This target offers a greasy surface broken up by charge. Helical residues Val81, Leu82 and Ala85 lie beside the acidic Asp84 and Asp88, while Phe53, Tyr54, Val58 and Phe94 form another hydrophobic area near the basic Arg61, Arg62 and Arg93. A binder must cover the greasy parts and still answer charges of both signs.

The target is a recombinase family protein from an unclassified Streptomyces; proteins of this family cut and rejoin DNA. The binder is a nanobody, numbered sequentially along the chain. Every structure here, and every gain, loss or null result, is a computed estimate, not a measurement.

Target sequence: MKPLIYGYMRLFSDVTDQQVYATEQEMRRFAQAAGFQLAAVFHDVESGSHEAFYELGVALRRADAHDVVLPSLPHLSTNDVLQDALLDCLEDRFQAQVHVLATPATQDNLSPADKR

Starting nanobody: QVQLQESGGGLVQAGGSLRLSCAASGGLSSAYFIAWFRQAPGKAREFAAGIGNSDGRTDYEDSVKGRFTISRDNAKNTMYLQMNSLKPEDTAVYYCAALGDYDFDPEDVPPGLFYWGKGTQVTVSS

Structure prediction before any mutation:
């Protein structure tokens, strides 16, 4: 029986449906390669919103799961202090290991040429 | 459960100072992030200042940087916002917030990720 992993990502204002799908496929490939079953991907849709992060916490508790995959750390928050606090929450409160994809495909702080 | 109560708001002339306090019923030292947000008339609630628990780093919204100072006193279980050089555009309801220790029972948990205070009104007259 494979351990569960949950995905979490933020839908930045300029992200396309194709980019979202590609990121979810990267999460699925990561899970398969690392021996996890990808149970769900949670999405926060507004800047500064953390409703889906809260739901991720509920899912981790209910499933007794301990693994989360993110496309990159700015998906938690672009505020560095809050970003670190959310990592601490996942690691200390939820006892979850945080995995980050190797290639951040939808990071808005990249130059326009890098987003291609 | 953490209950937060703000105090120290009021009416002040531009250029003046106020100190807001946020008293917590639970331990602020167990919070991962504590912050002040504000909501001006007709606007969304916006981040103003925050402190991370693990390293004590602070962050400020650009429009308040250099004028506002966030701090905490863990022994008194209280967070503060010192507001200097106040401007009319600082007029808002100020809320304290904590990302903290709470149970993730979906039937009993507060809505959303943060615990929020009830707010305190700050009015800066020109």
């Amino acid at each position: 029986m494979k351990p569960l992993i949950y995905g979490y990502m933020r839908l930045f204002s300029d992200v396309t449906d194709q980019q979202v799908y590609a990121t979810e496929q990267e999460m699925r490939r990561f899970a398969q390669a690392a021996g996890f079953q990808l149970a769900a991907v949670f999405h926060d849709v507004e800047s500064g919103s953390h409703e889906a992060f809260y739901e991720l916490g509920v899912a981790l508790r209910r499933a007794d799961a301990h693994d989360v995959v993110l496309p990159s750390l700015p998906h938690l928050s672009t505020n560095d202090v809050l970003q670190d606090a959310l990592l601490d929450c996942l690691e200390d409160r939820f006892q979850a290991q945080v995995h980050v994809l190797a290639t951040p495909a939808t990071q808005d702080n990249l130059s326009p040429a890098d987003k291609r | 459960q953490v209950q937060l109560q703000e105090s120290g708001g009021g009416l002040v002339q531009a250029g003046g100072s106020l100190r807001l306090s946020c008293a917590a019923s639970g331990g602020l030292s167990s919070a991962y992030f504590i912050a002040w947000f504000r909501q001006a008339p007709g606007k969304a609630r916006e981040f103003a200042a925050g402190i991370g628990n693990s390293d004590g780093r602070t962050d400020y919204e650009d429009s308040v940087k250099g004028r506002f100072t966030i701090s905490r006193d863990n022994a008194k279980n209280t967070m503060y916002l010192q507001m200097n050089s106040l401007k009319p555009e600082d007029t808002a309801v100020y809320y304290c917030a904590a990302l903290g220790d709470y149970d993730f029972d979906p039937e009993d948990v507060p809505p959303g990720l943060f615990y929020w205070g009830k707010g305190t009104q700050v009015t800066v007259s020109s």

In the starting model, binder Phe33 (CDR1) covered target Val81, Leu82 and Ala85. Binder Arg57 (CDR2) paired with Asp84, binder Asp101 and Asp103 (CDR3) paired with Arg93, and binder Phe104 (CDR3) sat among Tyr54, Val58 and Phe94. This was the first working design.

## Trial 1: P106S

The mutation P106S replaced a CDR3 proline with serine. Predicted affinity was essentially unchanged, and the working design stayed as it was. Pro106 had only grazed target Arg62, and Ser106 made no lasting contact. Elsewhere, binder Asp103 lost its salt bridge with Arg93, while Phe47 and Leu113 gained contacts with Asn79 and Tyr54. With so little at stake at position 106 itself, a small effect is unsurprising.

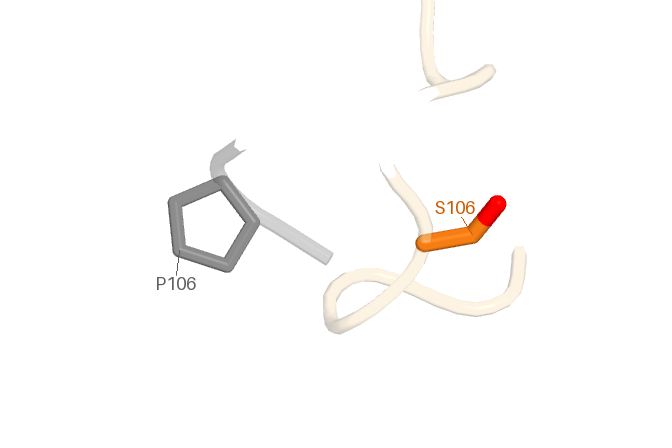
P106S with the old side chain in gray and the new one in orange; no target residue, which would be blue, is close enough to be drawn. In every panel, a dashed line is a polar contact in that particular model; the text goes by what most predictions agree on, which may be fewer bonds.

## Trial 2: F104L

F104L shortened an aromatic side chain in CDR3 to an aliphatic one. The variant was predicted to bind about as well as the working design, which was kept. Phe104 had touched target Tyr54, Gly57, Val58, Arg61 and Phe94. Leu104 held on to Tyr54, Arg61 and Phe94, and its backbone gained a hydrogen bond to Arg61, though Asp103 again lost its pairing with Arg93. Leucine is also hydrophobic, which probably explains the tolerance.

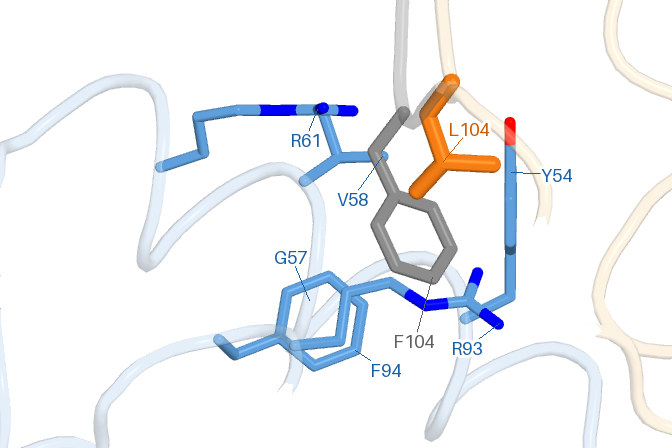
F104L beside target residues Tyr54, Val58, Arg61 and Phe94.

## Trial 3: G52A + L113F

This trial joined G52A in CDR2 to L113F in CDR3. The pair was a poorer predicted binder, so neither mutation was carried forward. Gly52 had sat at the edge of target Val81, and Leu113 had rested against His50 and Phe53. Neither replacement could be placed reliably in the model. The larger Phe113 may have fitted badly, but the trial cannot separate its effect from that of Ala52.

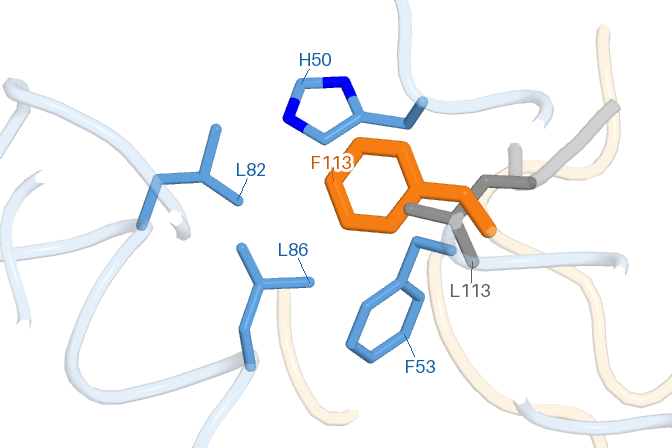
L113F near target residues His50, Phe53, Leu82 and Leu86.

## Trial 4: S54L + D59I

Here S54L and D59I together swapped two polar CDR2 side chains for aliphatic ones. Predicted affinity came out level, and the working design was retained. Ser54 had hydrogen-bonded to target Asp88, whereas Leu54 only brushed it. Asp59 had hydrogen-bonded to Asn79 while lying against Asn79 and Val81; Ile59 kept the packing without that bond. The retained hydrophobic contact may have offset the lost polar ones.

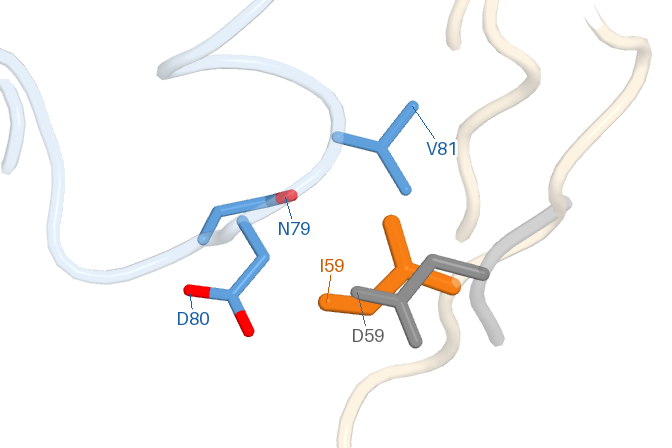
D59I with target residues Asn79, Asp80 and Val81.

## Trial 5: G52R

G52R put a long, positively charged side chain in CDR2 where there had been none. Predicted affinity was higher, and G52R was carried into the working design. Gly52 had little more than skimmed Val81. Arg52 lay along target Asp84 and Ala85 and formed a salt bridge with Asp88, while binder Tyr32 gave up its contact with Ala85. A positive charge facing this acidic stretch is the likely benefit.

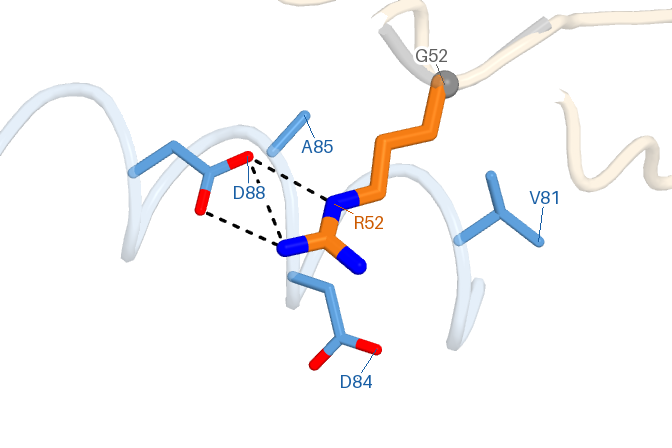
G52R facing target residues Val81, Asp84, Ala85 and Asp88.

## Trial 6: R57Y

R57Y exchanged a charged CDR2 side chain for a neutral aromatic one. The result was a far poorer predicted binder, and Arg57 was kept. Arg57 had lain against target Val81 and paired with Asp84; Tyr57 preserved only the Val81 contact. Binder Arg52 turned to Asp84 but lost its salt bridge with Asp88, and Leu99 lost its contact with Leu86. Tyrosine cannot supply the missing positive charge, which probably accounts for much of the drop.

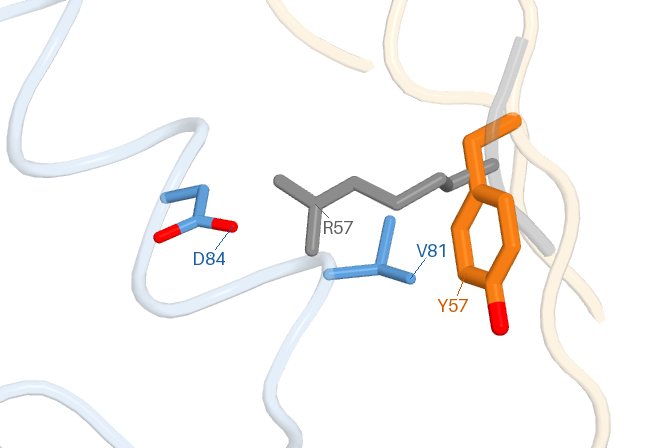
R57Y alongside target residues Val81 and Asp84.

## Trial 7: V109F

V109F enlarged a hydrophobic side chain in CDR3. It made no real difference to predicted affinity, and the working design did not change. Val109 had rested against target Tyr54, and Phe109 did the same. The extra aromatic bulk brought no new partner, consistent with the flat result.

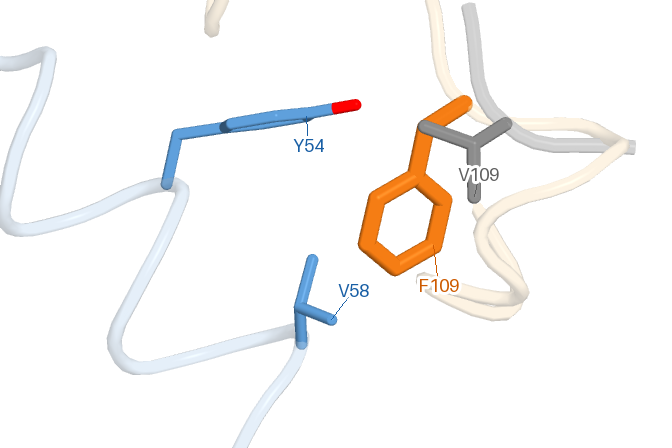
V109F beside target residues Tyr54 and Val58.

## Trial 8: Y32K + G112P

This trial combined Y32K in CDR1 with G112P in CDR3. The double variant was a better predicted binder, and both mutations entered the working design. Tyr32 had touched target Asp88, Cys89 and Asp92, with a hydrogen bond to Asp92. Lys32 kept those neighbors and made a salt bridge with Asp92, though it also came near the like-charged Arg93. Position 112 stayed at the margin of Tyr54, while the side chain of binder Tyr102 gained a hydrogen bond to Tyr54's backbone. Lysine's charge suits the acidic neighbors, but the gain cannot be assigned to either mutation alone.

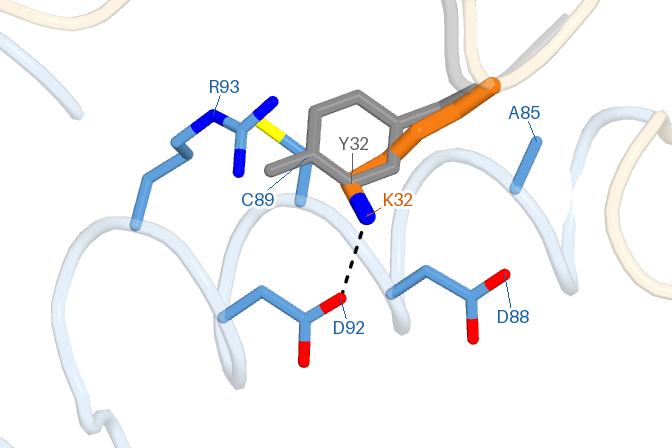
Y32K near target residues Asp88, Cys89, Asp92 and Arg93.

## Trial 9: P112R

P112R replaced the CDR3 proline just introduced with a long, charged side chain. Predicted affinity was far lower, and Pro112 stayed. Both Pro112 and Arg112 sat only at the fringe of target Tyr54. The losses lay elsewhere: the backbone hydrogen bond from binder Asp101 to Arg93, and the one from Tyr102's side chain to the backbone of Tyr54. These contacts do not show why arginine was so costly.

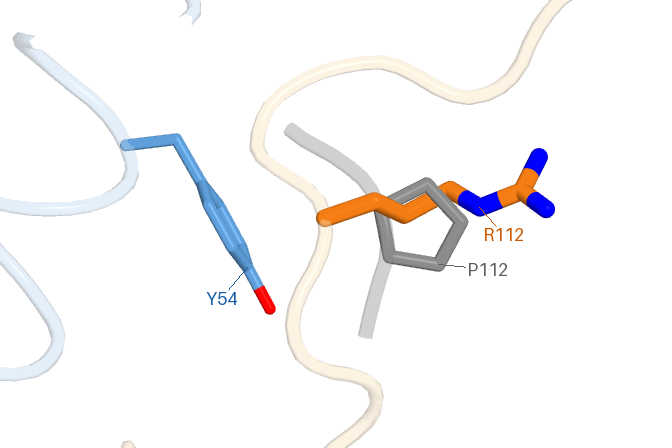
P112R at target residue Tyr54.

## Trial 10: P111V

P111V replaced the neighboring CDR3 proline with a branched aliphatic residue. The variant was a much poorer predicted binder, so Pro111 was retained. Pro111 had just reached target Tyr54, and Val111 actually added a backbone hydrogen bond to it. Binder Asp101, however, lost both its salt bridge and its backbone hydrogen bond with Arg93. Losing that charge pairing may have outweighed the local gain.

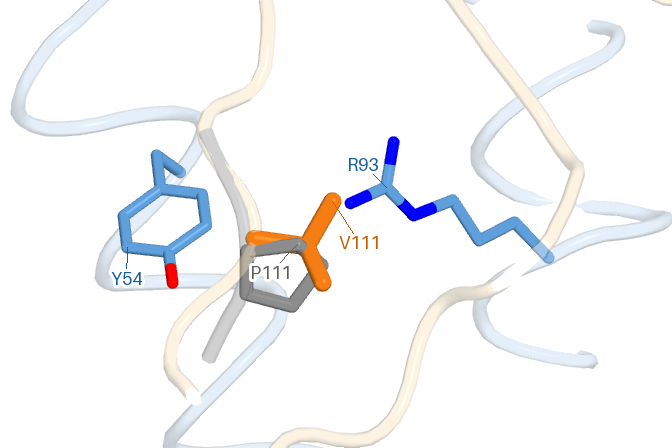
P111V with target residues Tyr54 and Arg93.

## Trial 11: D101N

D101N removed a negative charge in CDR3 while keeping a side chain of similar size. Predicted affinity was lower, and Asp101 was kept. Asp101 had held target Arg93 through a salt bridge and a backbone hydrogen bond. Asn101 was left with a hydrogen bond to the same arginine. An uncharged side chain is probably a weaker partner for Arg93.

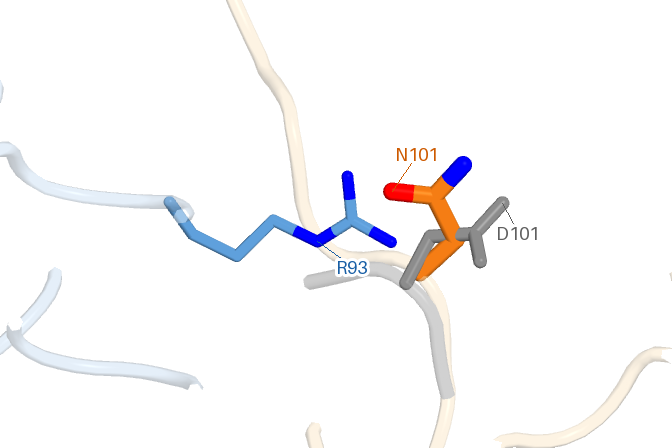
D101N facing target residue Arg93.

## Trial 12: F33N

F33N put a polar side chain in place of an aromatic one in CDR1. This was a far poorer predicted binder, and Phe33 remained. Phe33 had covered target Val81, Leu82 and Ala85, whereas Asn33 touched only Ala85. Binder Arg52 and Arg57 picked up salt bridges with Asp84 and Asp80, yet the prediction still fell sharply. A polar group is likely a poor match for this greasy patch.

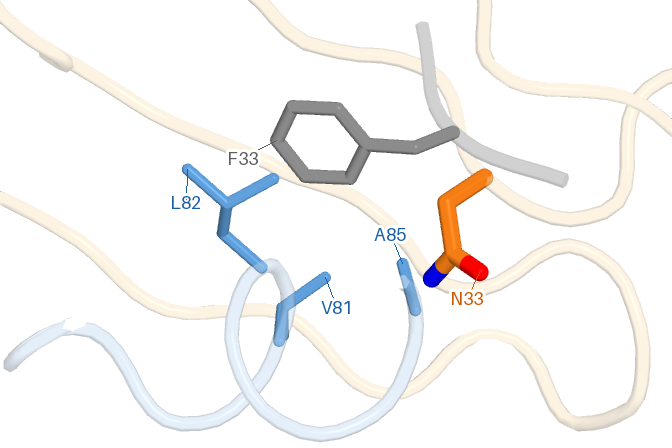
F33N against target residues Val81, Leu82 and Ala85.

## Trial 13: D59I

D59I, now alone, replaced an acidic CDR2 side chain with an aliphatic one in the updated working design. Predicted affinity dropped heavily, and Asp59 was kept. Asp59 and Ile59 both rested against target Asn79 and Val81, so the local contacts do not explain the fall. Nearby, binder Arg52 exchanged its salt bridge with Asp88 for one with Asp84, and Lys32 lost contact with Cys89. The same mutation had been neutral beside S54L in the starting background, so its effect appears to depend on context.

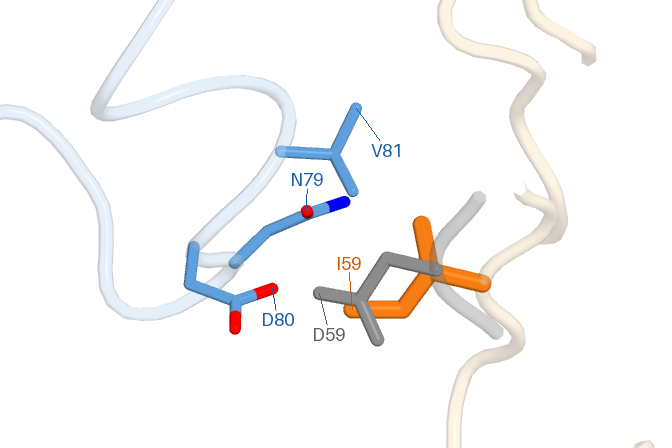
D59I with target residues Asn79, Asp80 and Val81.

## Trial 14: F33I + D105G

Trial 14 paired F33I in CDR1 with D105G in CDR3. Together they gave a poorer predicted binder, and neither was adopted. Ile33 still covered target Val81, Leu82 and Ala85. Asp105 had sat loosely near Arg61, a contact Gly105 did not keep, and binder Asp101 lost its links to Arg93. The broken charge pairing may have contributed, but the fault cannot be pinned on either mutation.

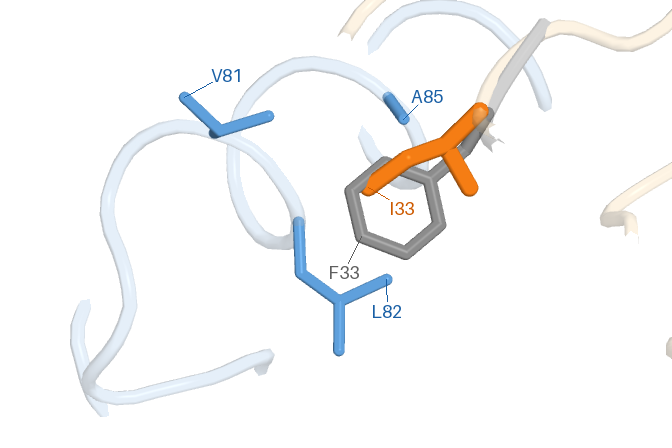
F33I against target residues Val81, Leu82 and Ala85.

## Trial 15: F33S + D101Y

F33S in CDR1 was tried with D101Y in CDR3. The pair was predicted to bind far less well, and the working design was left alone. Phe33's hydrophobic contacts gave way to a hydrogen bond from Ser33's side chain to the backbone of target Val81. Tyr101 found no stable partner, so Asp101's links to Arg93 disappeared, and the whole binder shifted on the target. Losing both greasy cover and a negative charge plausibly hurt, in unknown proportions.

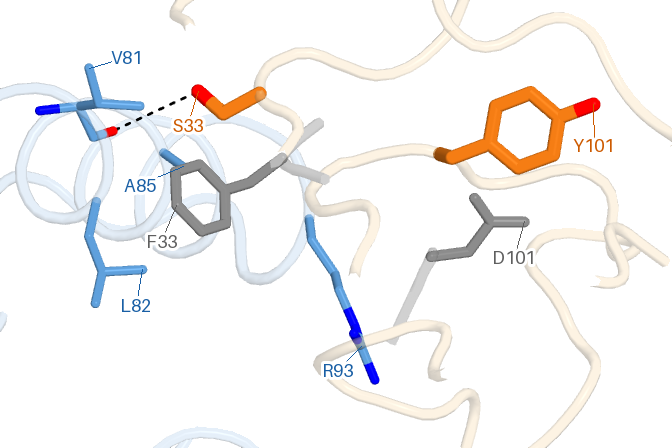
F33S and D101Y with target residues Val81, Leu82, Ala85 and Arg93.

## Trial 16: F33V

F33V replaced the CDR1 aromatic with a compact aliphatic side chain. It was a better predicted binder, and Val33 joined the working design. Val33 touched only target Val81, giving up Leu82 and Ala85, and Lys32 lost its contacts with Asp88, Cys89 and Asp92. In return, binder Phe47 reached Leu82, Ala44 met Glu46, and the backbone of Arg45 bonded to that of Gly48. The smaller side chain may have let the framework sit closer, though the contacts do not settle the matter.

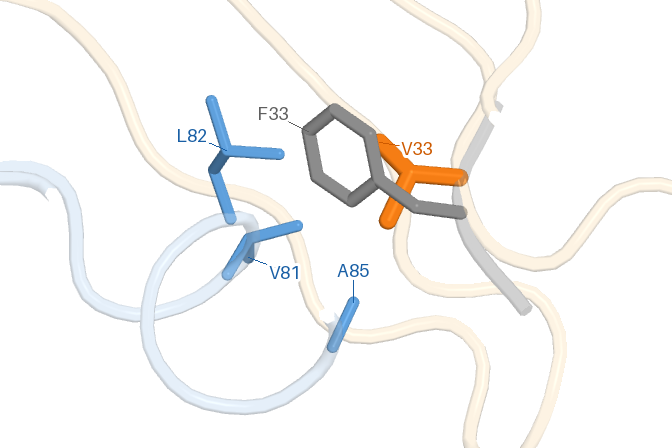
F33V against target residues Val81, Leu82 and Ala85.

## Trial 17: R52K

R52K exchanged one positively charged CDR2 side chain for another. Predicted affinity held steady, and Arg52 was kept. Arg52 had touched target Val81 and paired with Asp84 and Asp88. Lys52 kept Val81 and the Asp88 pairing, added Ala85 and lost the Asp84 pairing. The preserved positive charge probably explains the even result.

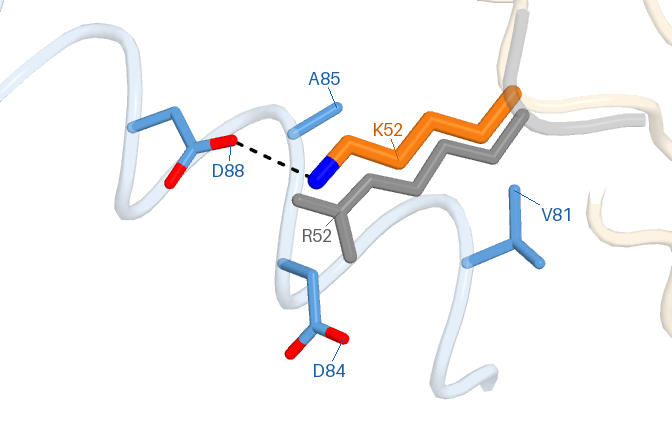
R52K facing target residues Val81, Asp84, Ala85 and Asp88.

## The best design

The best design was the one reached in Trial 16, carrying G52R, Y32K, G112P and F33V. Its predicted affinity was far higher than that of the starting nanobody.

Best nanobody: QVQLQESGGGLVQAGGSLRLSCAASGGLSSAKVIAWFRQAPGKAREFAAGIRNSDGRTDYEDSVKGRFTISRDNAKNTMYLQMNSLKPEDTAVYYCAALGDYDFDPEDVPPPLFYWGKGTQVTVSS

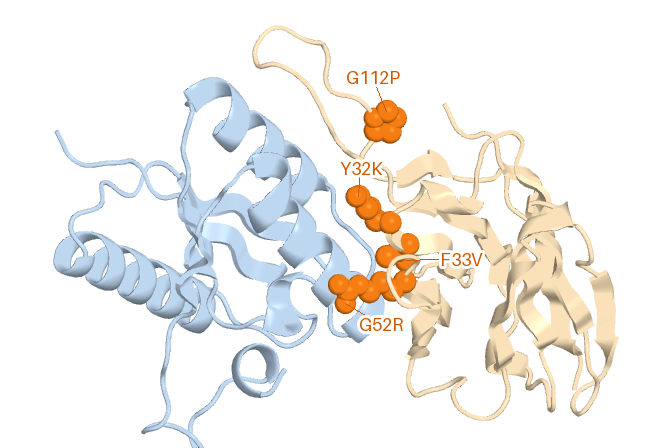
The whole complex, with the target in pale blue, the binder in pale orange and the side chains that differ from the start as orange spheres.

## What this target wants from a binder

Against target Val81, the predictions favor a compact hydrophobic residue at binder position 33. Valine surpassed phenylalanine, and asparagine did badly. Serine and isoleucine were tested only alongside other mutations, so their own effects remain open.

Facing Asp84 and Asp88, they favor positive charge at positions 52 and 57. Arginine or lysine served at 52; at 57, replacing arginine with tyrosine was costly. Against Arg93, they favor aspartate at 101, since even asparagine was worse.

Around Tyr54, they favor proline at 111 over valine, and proline at 112 over arginine. Whether Pro112 improves on the original glycine is unresolved, because it arrived with Lys32. Lys32 itself is uncertain too, having lost its acidic partners in the best model. Aspartate at 59 looks worth keeping in the later background, although isoleucine was tolerated earlier beside S54L.

Positions 104, 106 and 109 accepted the single changes tried, but only in earlier backgrounds. The predictions advise against polar side chains at 33, against losing the charges at 57 and 101, and against assuming that a mutation neutral in one background will stay neutral in another.